# Reading a Minibinder Interface on Procollagen-Proline 3-Dioxygenase

A loop histidine, one of an adjacent pair, marks this site on procollagen-proline 3-dioxygenase from Actinomycetes. The binder facing it has 64 residues and three helices.

Target sequence: MTWKSRLPLVVESAIPLSLCGALMDHVKSHTARPRTYQGVIDESLRKSEYVEIPTHLEEAVVSHCAAHLRGHFEIAPKRIPTQPAVVYRYGPGVGFVAHHDEVTDIERERARTNGQPVVGGDLTLVVWLNTPDSYGGGELFFENPAQEIKPSCGTLVAFPATRDHIHGVRPITSGERVTLVVRIDAECL

Starting binder: SLLSFFFDRFASEENALRFLENNKEELEKAFKKFLEFQKKKGKEVTLESIEDFLIAFVRSQQSV

In silico complex, binder last:
């Protein structure tokens, strides 16, 4: 309940570098694509490459985040089995305009009508897997209050997926930004 | 409506239009594949199927 109004959480060194390395090793050895909704979208046409992360690596990451989420949001993280964690590799030209992550009424209605699970969660977790000197641009920005984040490897940023948490990504101008994204549901404590 | 979905997702009309401009090539390619898929499945292209396609497309392009 109160977690929806909390500011984004930023925790440097939330994820040990050895786990960041294990995630990068998995990404380099795998090219698996997430499934498209009803076969309509070919993910190979995306601007950025991404890799779904196996459950055991996702659980390891979430275990390192759990105390921070409890302290800041007063919640326990609950994994969403239909939405595996994903590592994104963003190259030059990649960015995303200001938006929110809240599941809209239209999306809920279409999911219900199509007999599909709702896509989305209560919180979005982002973990940087490479260093800020590896790329130009690529800041994660929030609008209210305004801030820009381009942090060290192993940093967690977590924020509620609500209409009030408008955010985006400044365009990548050089290099490659590598981040893990985990969507979780909130269990109130 | 489709327009209300876009404006709600992106918080403003300007942001929604910028999203479309930024992703025009990807959207065109994805829509052509959607039309091929509908044809192969013998499915009609309806406003509802286009809505489902657009929602899926936006979700597939979202970044953080």
């Amino acid at each position: 309940m109160t977690w929806k109004s909390r500011l984004p959480l930023v925790v440097e060194s939330a994820i040990p570098l050895s786990l960041c390395g294990a995630l990068m090793d998995h990404v380099k050895s795998h090219t698996a694509r997430p499934r498209t909704y009803q076969g309509v979208i070919d993910e190979s046409l995306r601007k950025s490459e991404y890799v779904e992360i196996p459950t055991h690596l996702e659980e390891a990451v979430v275990s390192h985040c759990a105390a921070h989420l409890r302290g800041h949001f007063e919640i326990a993280p609950k994994r969403i089995p239909t939405q595996p964690a994903v590592v994104y590799r963003y190259g030059p030209g990649v960015g995303f305009v200001a938006h929110h992550d809240e599941v809209t009424d239209i999306e809920r209605e279409r999911a219900r009508t199509n007999g599909q699970p709702v896509v989305g969660g209560d919180l979005t977790l982002v973990v940087w897997l490479n260093t800020p000197d590896s790329y130009g641009g690529g800041e994660l920005f929030f609008e209210n209050p305004a801030q820009e984040i381009k942090p060290s490897c192993g940093t967690l940023v977590a924020f509620p997926a609500t209409r009030d948490h408008i955010h985006g990504v400044r365009p990548i101008t050089s290099g490659e930004r590598v981040t893990l994204v985990v969507r979780i549901d909130a269990e109130c404590l | 409506s489709l327009l209300s979905f876009f404006f709600d997702r992106f918080a403003s009309e300007e942001n929604a239009l910028r999203f479309l401009e930024n992703n025009k090539e990807e959207l065109e390619k994805a829509f052509k594949k959607f039309l091929e898929f509908q044809k192969k499945k013998g499915k009609e292209v309806t406003l509802e199927s286009i809505e489902d396609f657009l929602i899926a497309f936006v979700r597939s392009q979202q970044s953080v």

All structures and outcomes here come from computation, not experiment. Each trial swaps binder residues in the baseline, the best design so far.

## Trial 1

True or false: K32R+V58I+Q62P would cost the binder some binding? False; predicted binding is about the same, and the baseline stays.

Binder positions 32 and 58 make no steady contact before or after. In the binder's tail, P62 trades glutamine's contacts with target F96, H99 and D101 for packing against target Y88 and Y90, perhaps an even exchange.

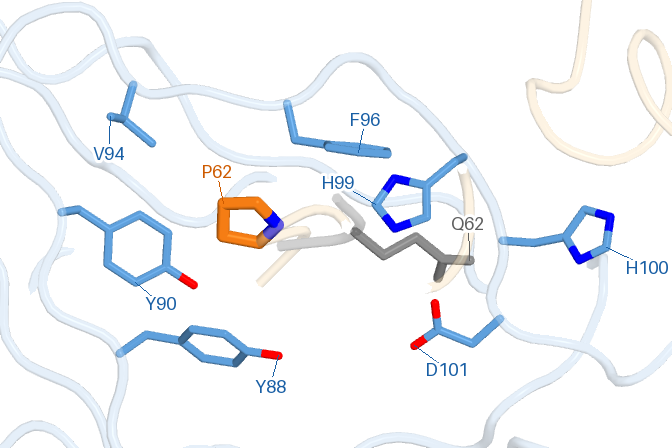
Q62P near target Y88, Y90, F96, H99 and D101, with the old side chain gray, the new one orange and target residues blue. Each close-up shows one of several predicted models, with close polar atoms joined by dashes; a bond that most other predictions lack is treated as absent in the text.

## Trial 2

Does R9K+N22W reduce the binder's affinity? No, it raises predicted affinity, and this becomes the baseline.

In helix 1, K9 keeps arginine's hydrogen bonds to the target's H100 and E102 backbone and its salt bridge to E107. In helix 2, W22 replaces a hydrogen bond to target K47 with packing on G95, F96, V97 and P171. Covering that nonpolar patch may help, though neither swap is tested alone.

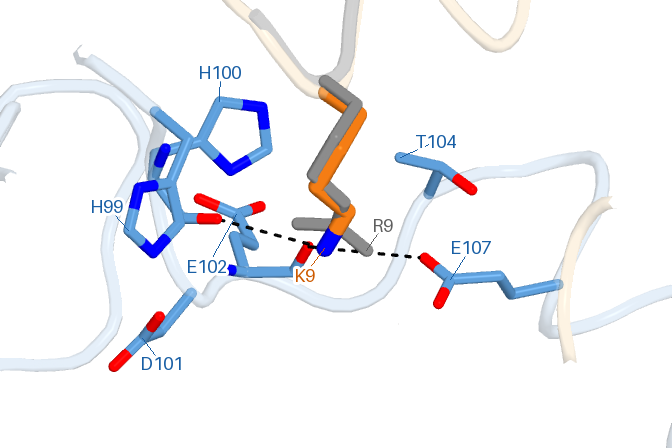
R9K beside target H100, E102, T104 and E107.

## Trial 3

How does F5Y+W22N compare with the baseline? It is predicted to underperform and is dropped.

Y5 keeps helix 1 against target T104, I106 and E107, adding a hydrogen bond to E107. Binder N22 gives up the tryptophan's packing and bonds to target K47 again. An extra hydrogen bond need not mean a better design.

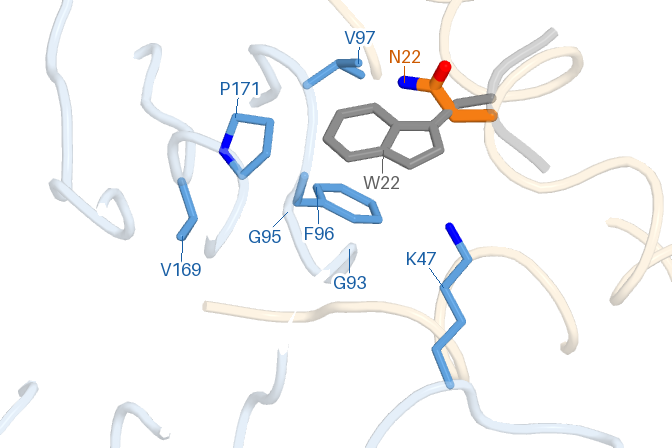
W22N among target K47, F96, V97 and P171.

## Trial 4

True or false: W22D+A30G+E48D would weaken binding? False; predicted binding improves, giving a new baseline.

Binder D22 also trades the tryptophan's packing for a backbone hydrogen bond to target K47, so the large ring is dispensable here. Binder position 30 remains marginal. In helix 3, D48 adds a salt bridge to target R110. Acids near these positive residues may explain the gain.

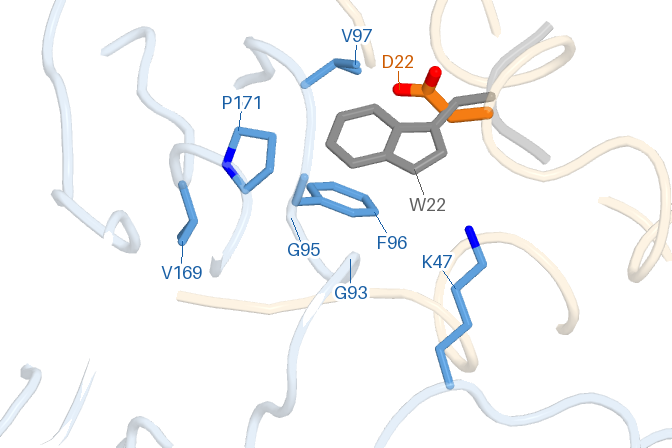
W22D among target K47, F96, V97 and P171.

## Trial 5

Does F5H+I55H lower affinity? Yes, predicted affinity falls sharply, and the baseline stays.

Binder F5 and I55 both rest on the target helix bearing E107. H5 keeps only target I106, while H55 scarcely reaches E107 or R110. The more polar histidines probably cover this surface poorly.

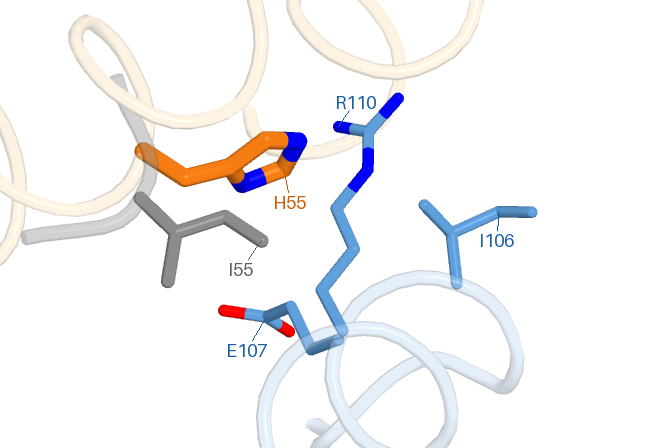
I55H facing target I106, E107 and R110.

## Trial 6

How does F10G+K33D+F53N fare? It is predicted to do far worse and is discarded.

No reliable binding arrangement emerges. In the baseline, F10 lies on target F96, V97 and H99, K33 pairs with target D42, and F53 meets target Y37 and V40. Removing two rings and reversing a charge could each contribute.

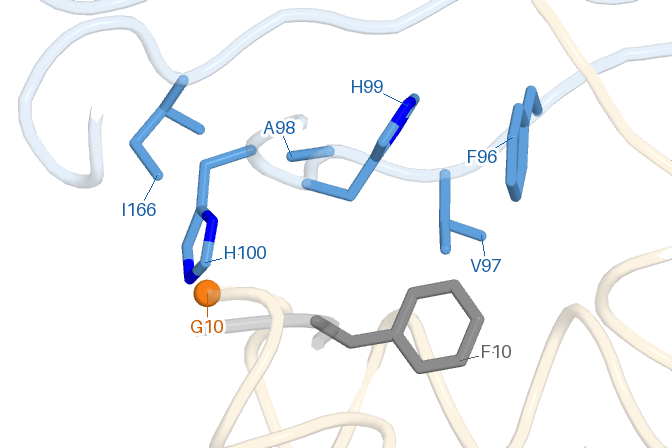
F10G beside target F96, V97 and H99.

## Trial 7

True or false: K9E+F10W would cost binding? True, the predicted loss is large, and both swaps are dropped.

Again, the binder cannot be placed with confidence. Glutamate at binder position 9 would probably repel target E107, the lysine's partner, and tryptophan may crowd the space F10 fills against the target's loop.

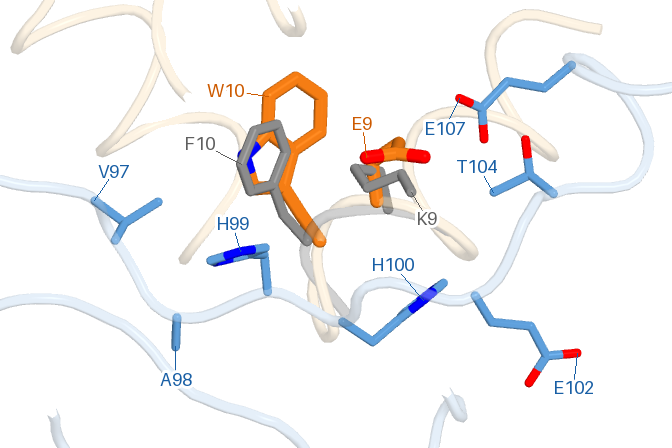
K9E+F10W laid onto the earlier design's pose, near target V97, H99, H100 and E107.

## Trial 8

Does F19L+F34A+D52S reduce affinity? Yes, by a wide margin in the prediction, so the baseline holds.

In helix 2, L19 shifts from target F96 to V97, and A34 from target Y37 to I41. In helix 3, S52 loses aspartate's salt bridge to target R110 and hydrogen bond to N114. A short, neutral serine seems a poor partner for that arginine, though the lost rings may matter too.

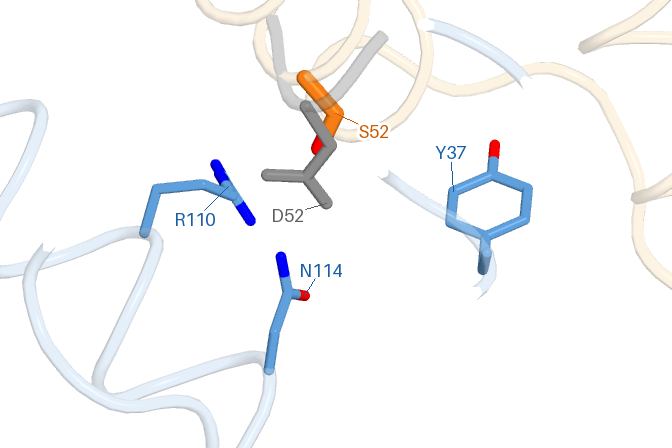
D52S near target Y37, R110 and N114.

## Trial 9

How does R18L+F19L measure up? It is expected to fall far short and is set aside.

Binder L18 only grazes target V97, where arginine's long chain packs. Binder L19 still meets target F96, but without an aromatic face. Both trials containing F19L do badly, which suggests, without proving, that the ring matters.

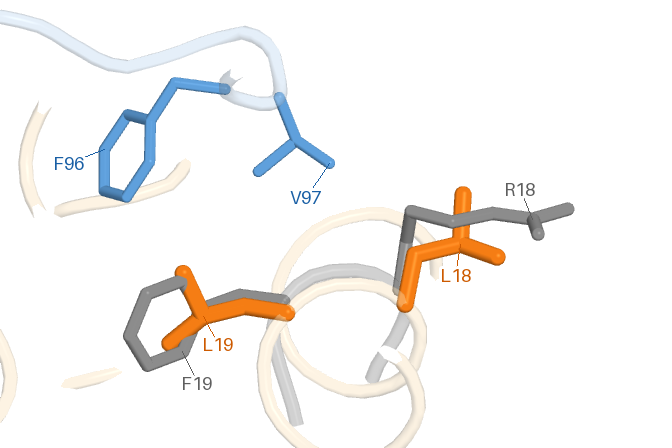
R18L+F19L beside target F96 and V97.

## Trial 10

True or false: G30F+A56F+Q62F would weaken binding? True, modelled binding drops steeply, and the baseline remains.

Each new ring finds the target: F30 at L45, F56 at T36 and Y37, and F62 at F96 and H99. However, the binder loses hydrogen bonds to target D101 and K47. The added bulk may push it out of position.

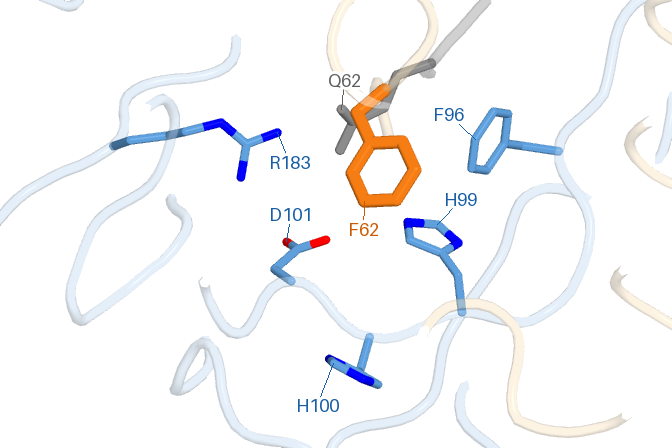
Q62F near target F96, H99 and D101.

## Trial 11

Does F10L+E26K+F57Y lower affinity? Yes, computed affinity declines, and the swaps are dropped.

Binder L10 keeps target F96 but loses V97 and H99. Binder K26 leaves target L45 and K47, possibly repelled by that lysine. At binder position 57, a faint touch on target I41 disappears.

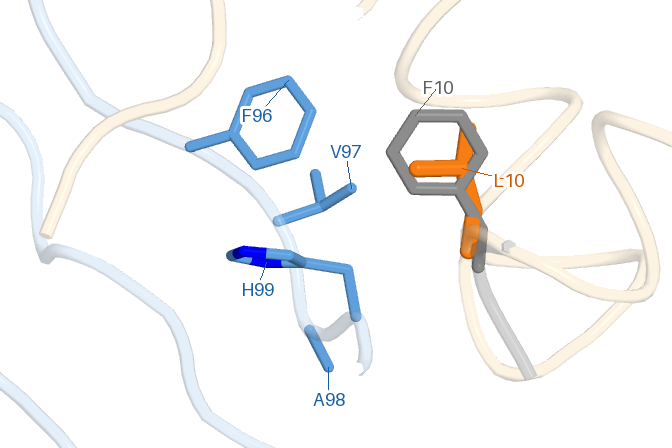
F10L beside target F96, V97 and H99.

## Trial 12

How does I55F+F57A+Q62F compare with the baseline? It is predicted to do much worse and is not kept.

Binder F55 adds target I106 to its contacts, A57 remains peripheral, and F62 exchanges target F96 and D101 for H99 and R183. Meanwhile, binder F10 and F19 both lose target F96, suggesting that larger side chains disturb packing elsewhere.

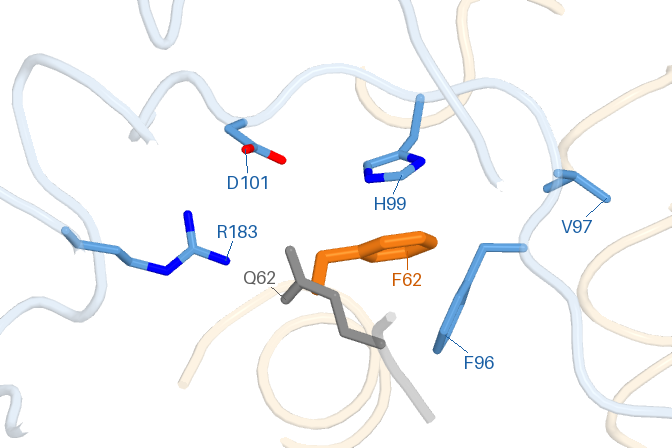
Q62F among target F96, H99, D101 and R183.

## Trial 13

True or false: S1W+F37R would cost some binding? True, predicted binding weakens, and the baseline stands.

At the binder's tip, tryptophan only brushes target I106, as serine does. Binder R37 loses phenylalanine's packing on target Q38 and V40 and forms no salt bridge with nearby D42. That lost packing is the likelier cause.

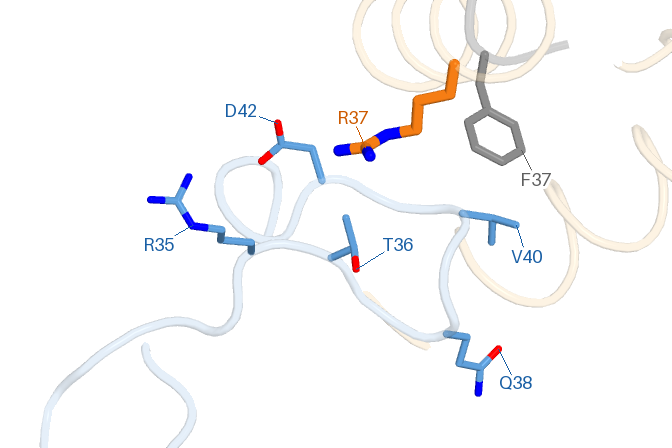
F37R near target Q38, V40 and D42.

## Trial 14

Does D48E+F53H+S60T reduce affinity? Yes, modelled affinity falls, so the baseline is unchanged.

All three helix 3 positions lose contact. E48 gives up the salt bridge to target R110, H53 leaves target Y37 and V40, and T60 leaves target I41 and R46. Even similar side chains can apparently differ too much in length, polarity or branching.

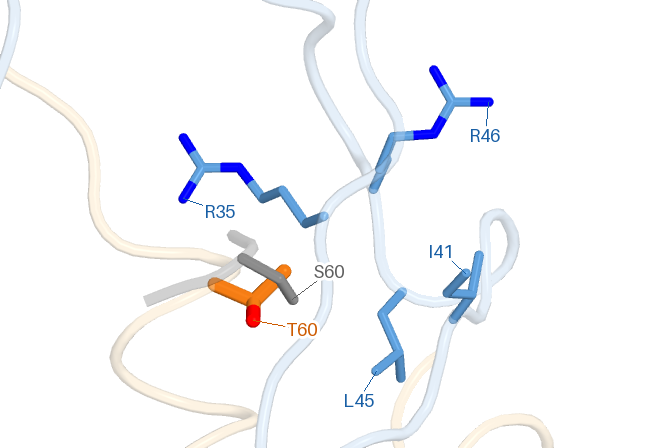
S60T near target I41 and R46.

## Trial 15

How does K9R+E26L+Q62G fare? It is predicted to outperform the baseline and replaces it.

Binder R9 retains the lysine's polar bonds and adds packing on target H99. Binder L26 covers target L45 and K47, as glutamate does, but with a nonpolar side chain. G62 trades target F96 and D101 for a backbone hydrogen bond to Y90, perhaps helped by glycine's flexibility. The gain belongs to the set.

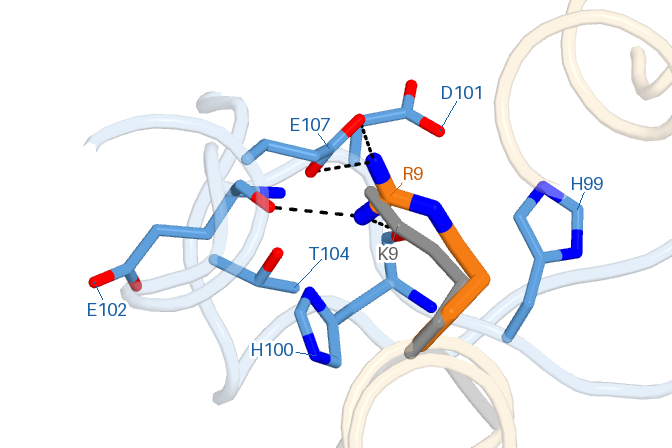
K9R beside target H99, H100, E102 and E107.

## Trial 16

True or false: K33D+F57N would weaken binding? True, the predicted loss is large, and the baseline stays.

Binder K33 bonds to the backbone of target V40, packs on V40 and L45, and pairs with D42. D33 manages only a hydrogen bond to target S44, while binder N57 settles against target L45. Charge repulsion from D42 is a plausible cause, consistent with trial 6.

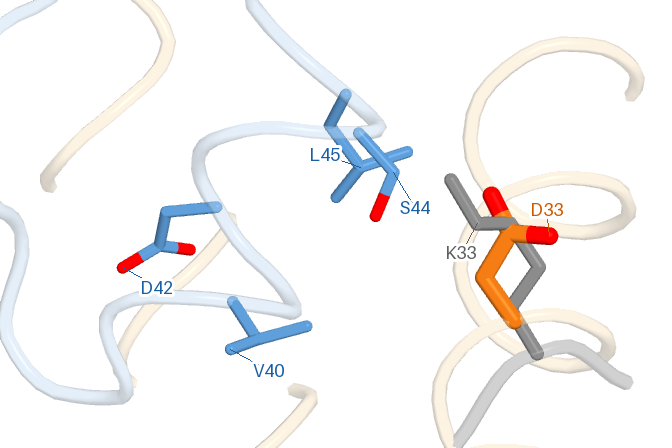
K33D among target V40, D42, S44 and L45.

## The best design

The design from trial 15 is best overall, with a confidently modelled interface and far better predicted binding than the start. Its net swaps are N22D+E26L+A30G+E48D+Q62G.

Final binder: SLLSFFFDRFASEENALRFLEDNKELLEKGFKKFLEFQKKKGKEVTLDSIEDFLIAFVRSQGSV

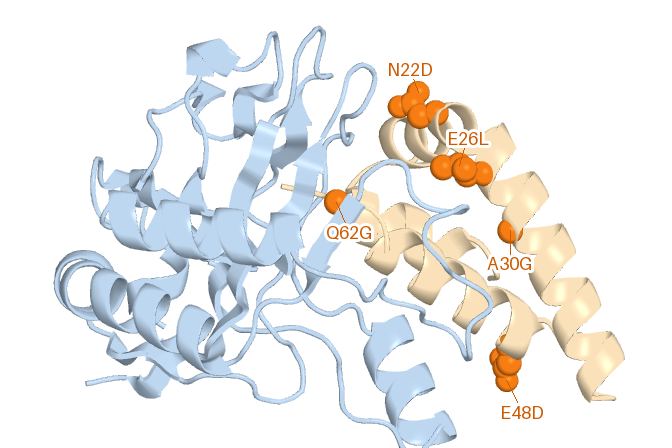
The final complex, with the target pale blue, the binder pale orange and side chains differing from the start as orange spheres.

## What this target wants

Although no swap is tested alone, the predictions favor a positive side chain at binder position 9, reaching target E107 and the backbone of H100 and E102. They also favor binder K33 opposite target D42, and binder D48 and D52 opposite target R110.

For packing, they favor binder F10 and F19 around target F96, F5 and I55 against the E107 helix, and F34, F37 and F53 along target residues 37 to 41. The best design also places D22 and L26 by target K47, with a small residue at tail position 62.

The predictions argue against acids at binder positions 9 and 33, smaller or polar replacements for the packing rings, and added bulk across positions 30, 55, 56 and 62.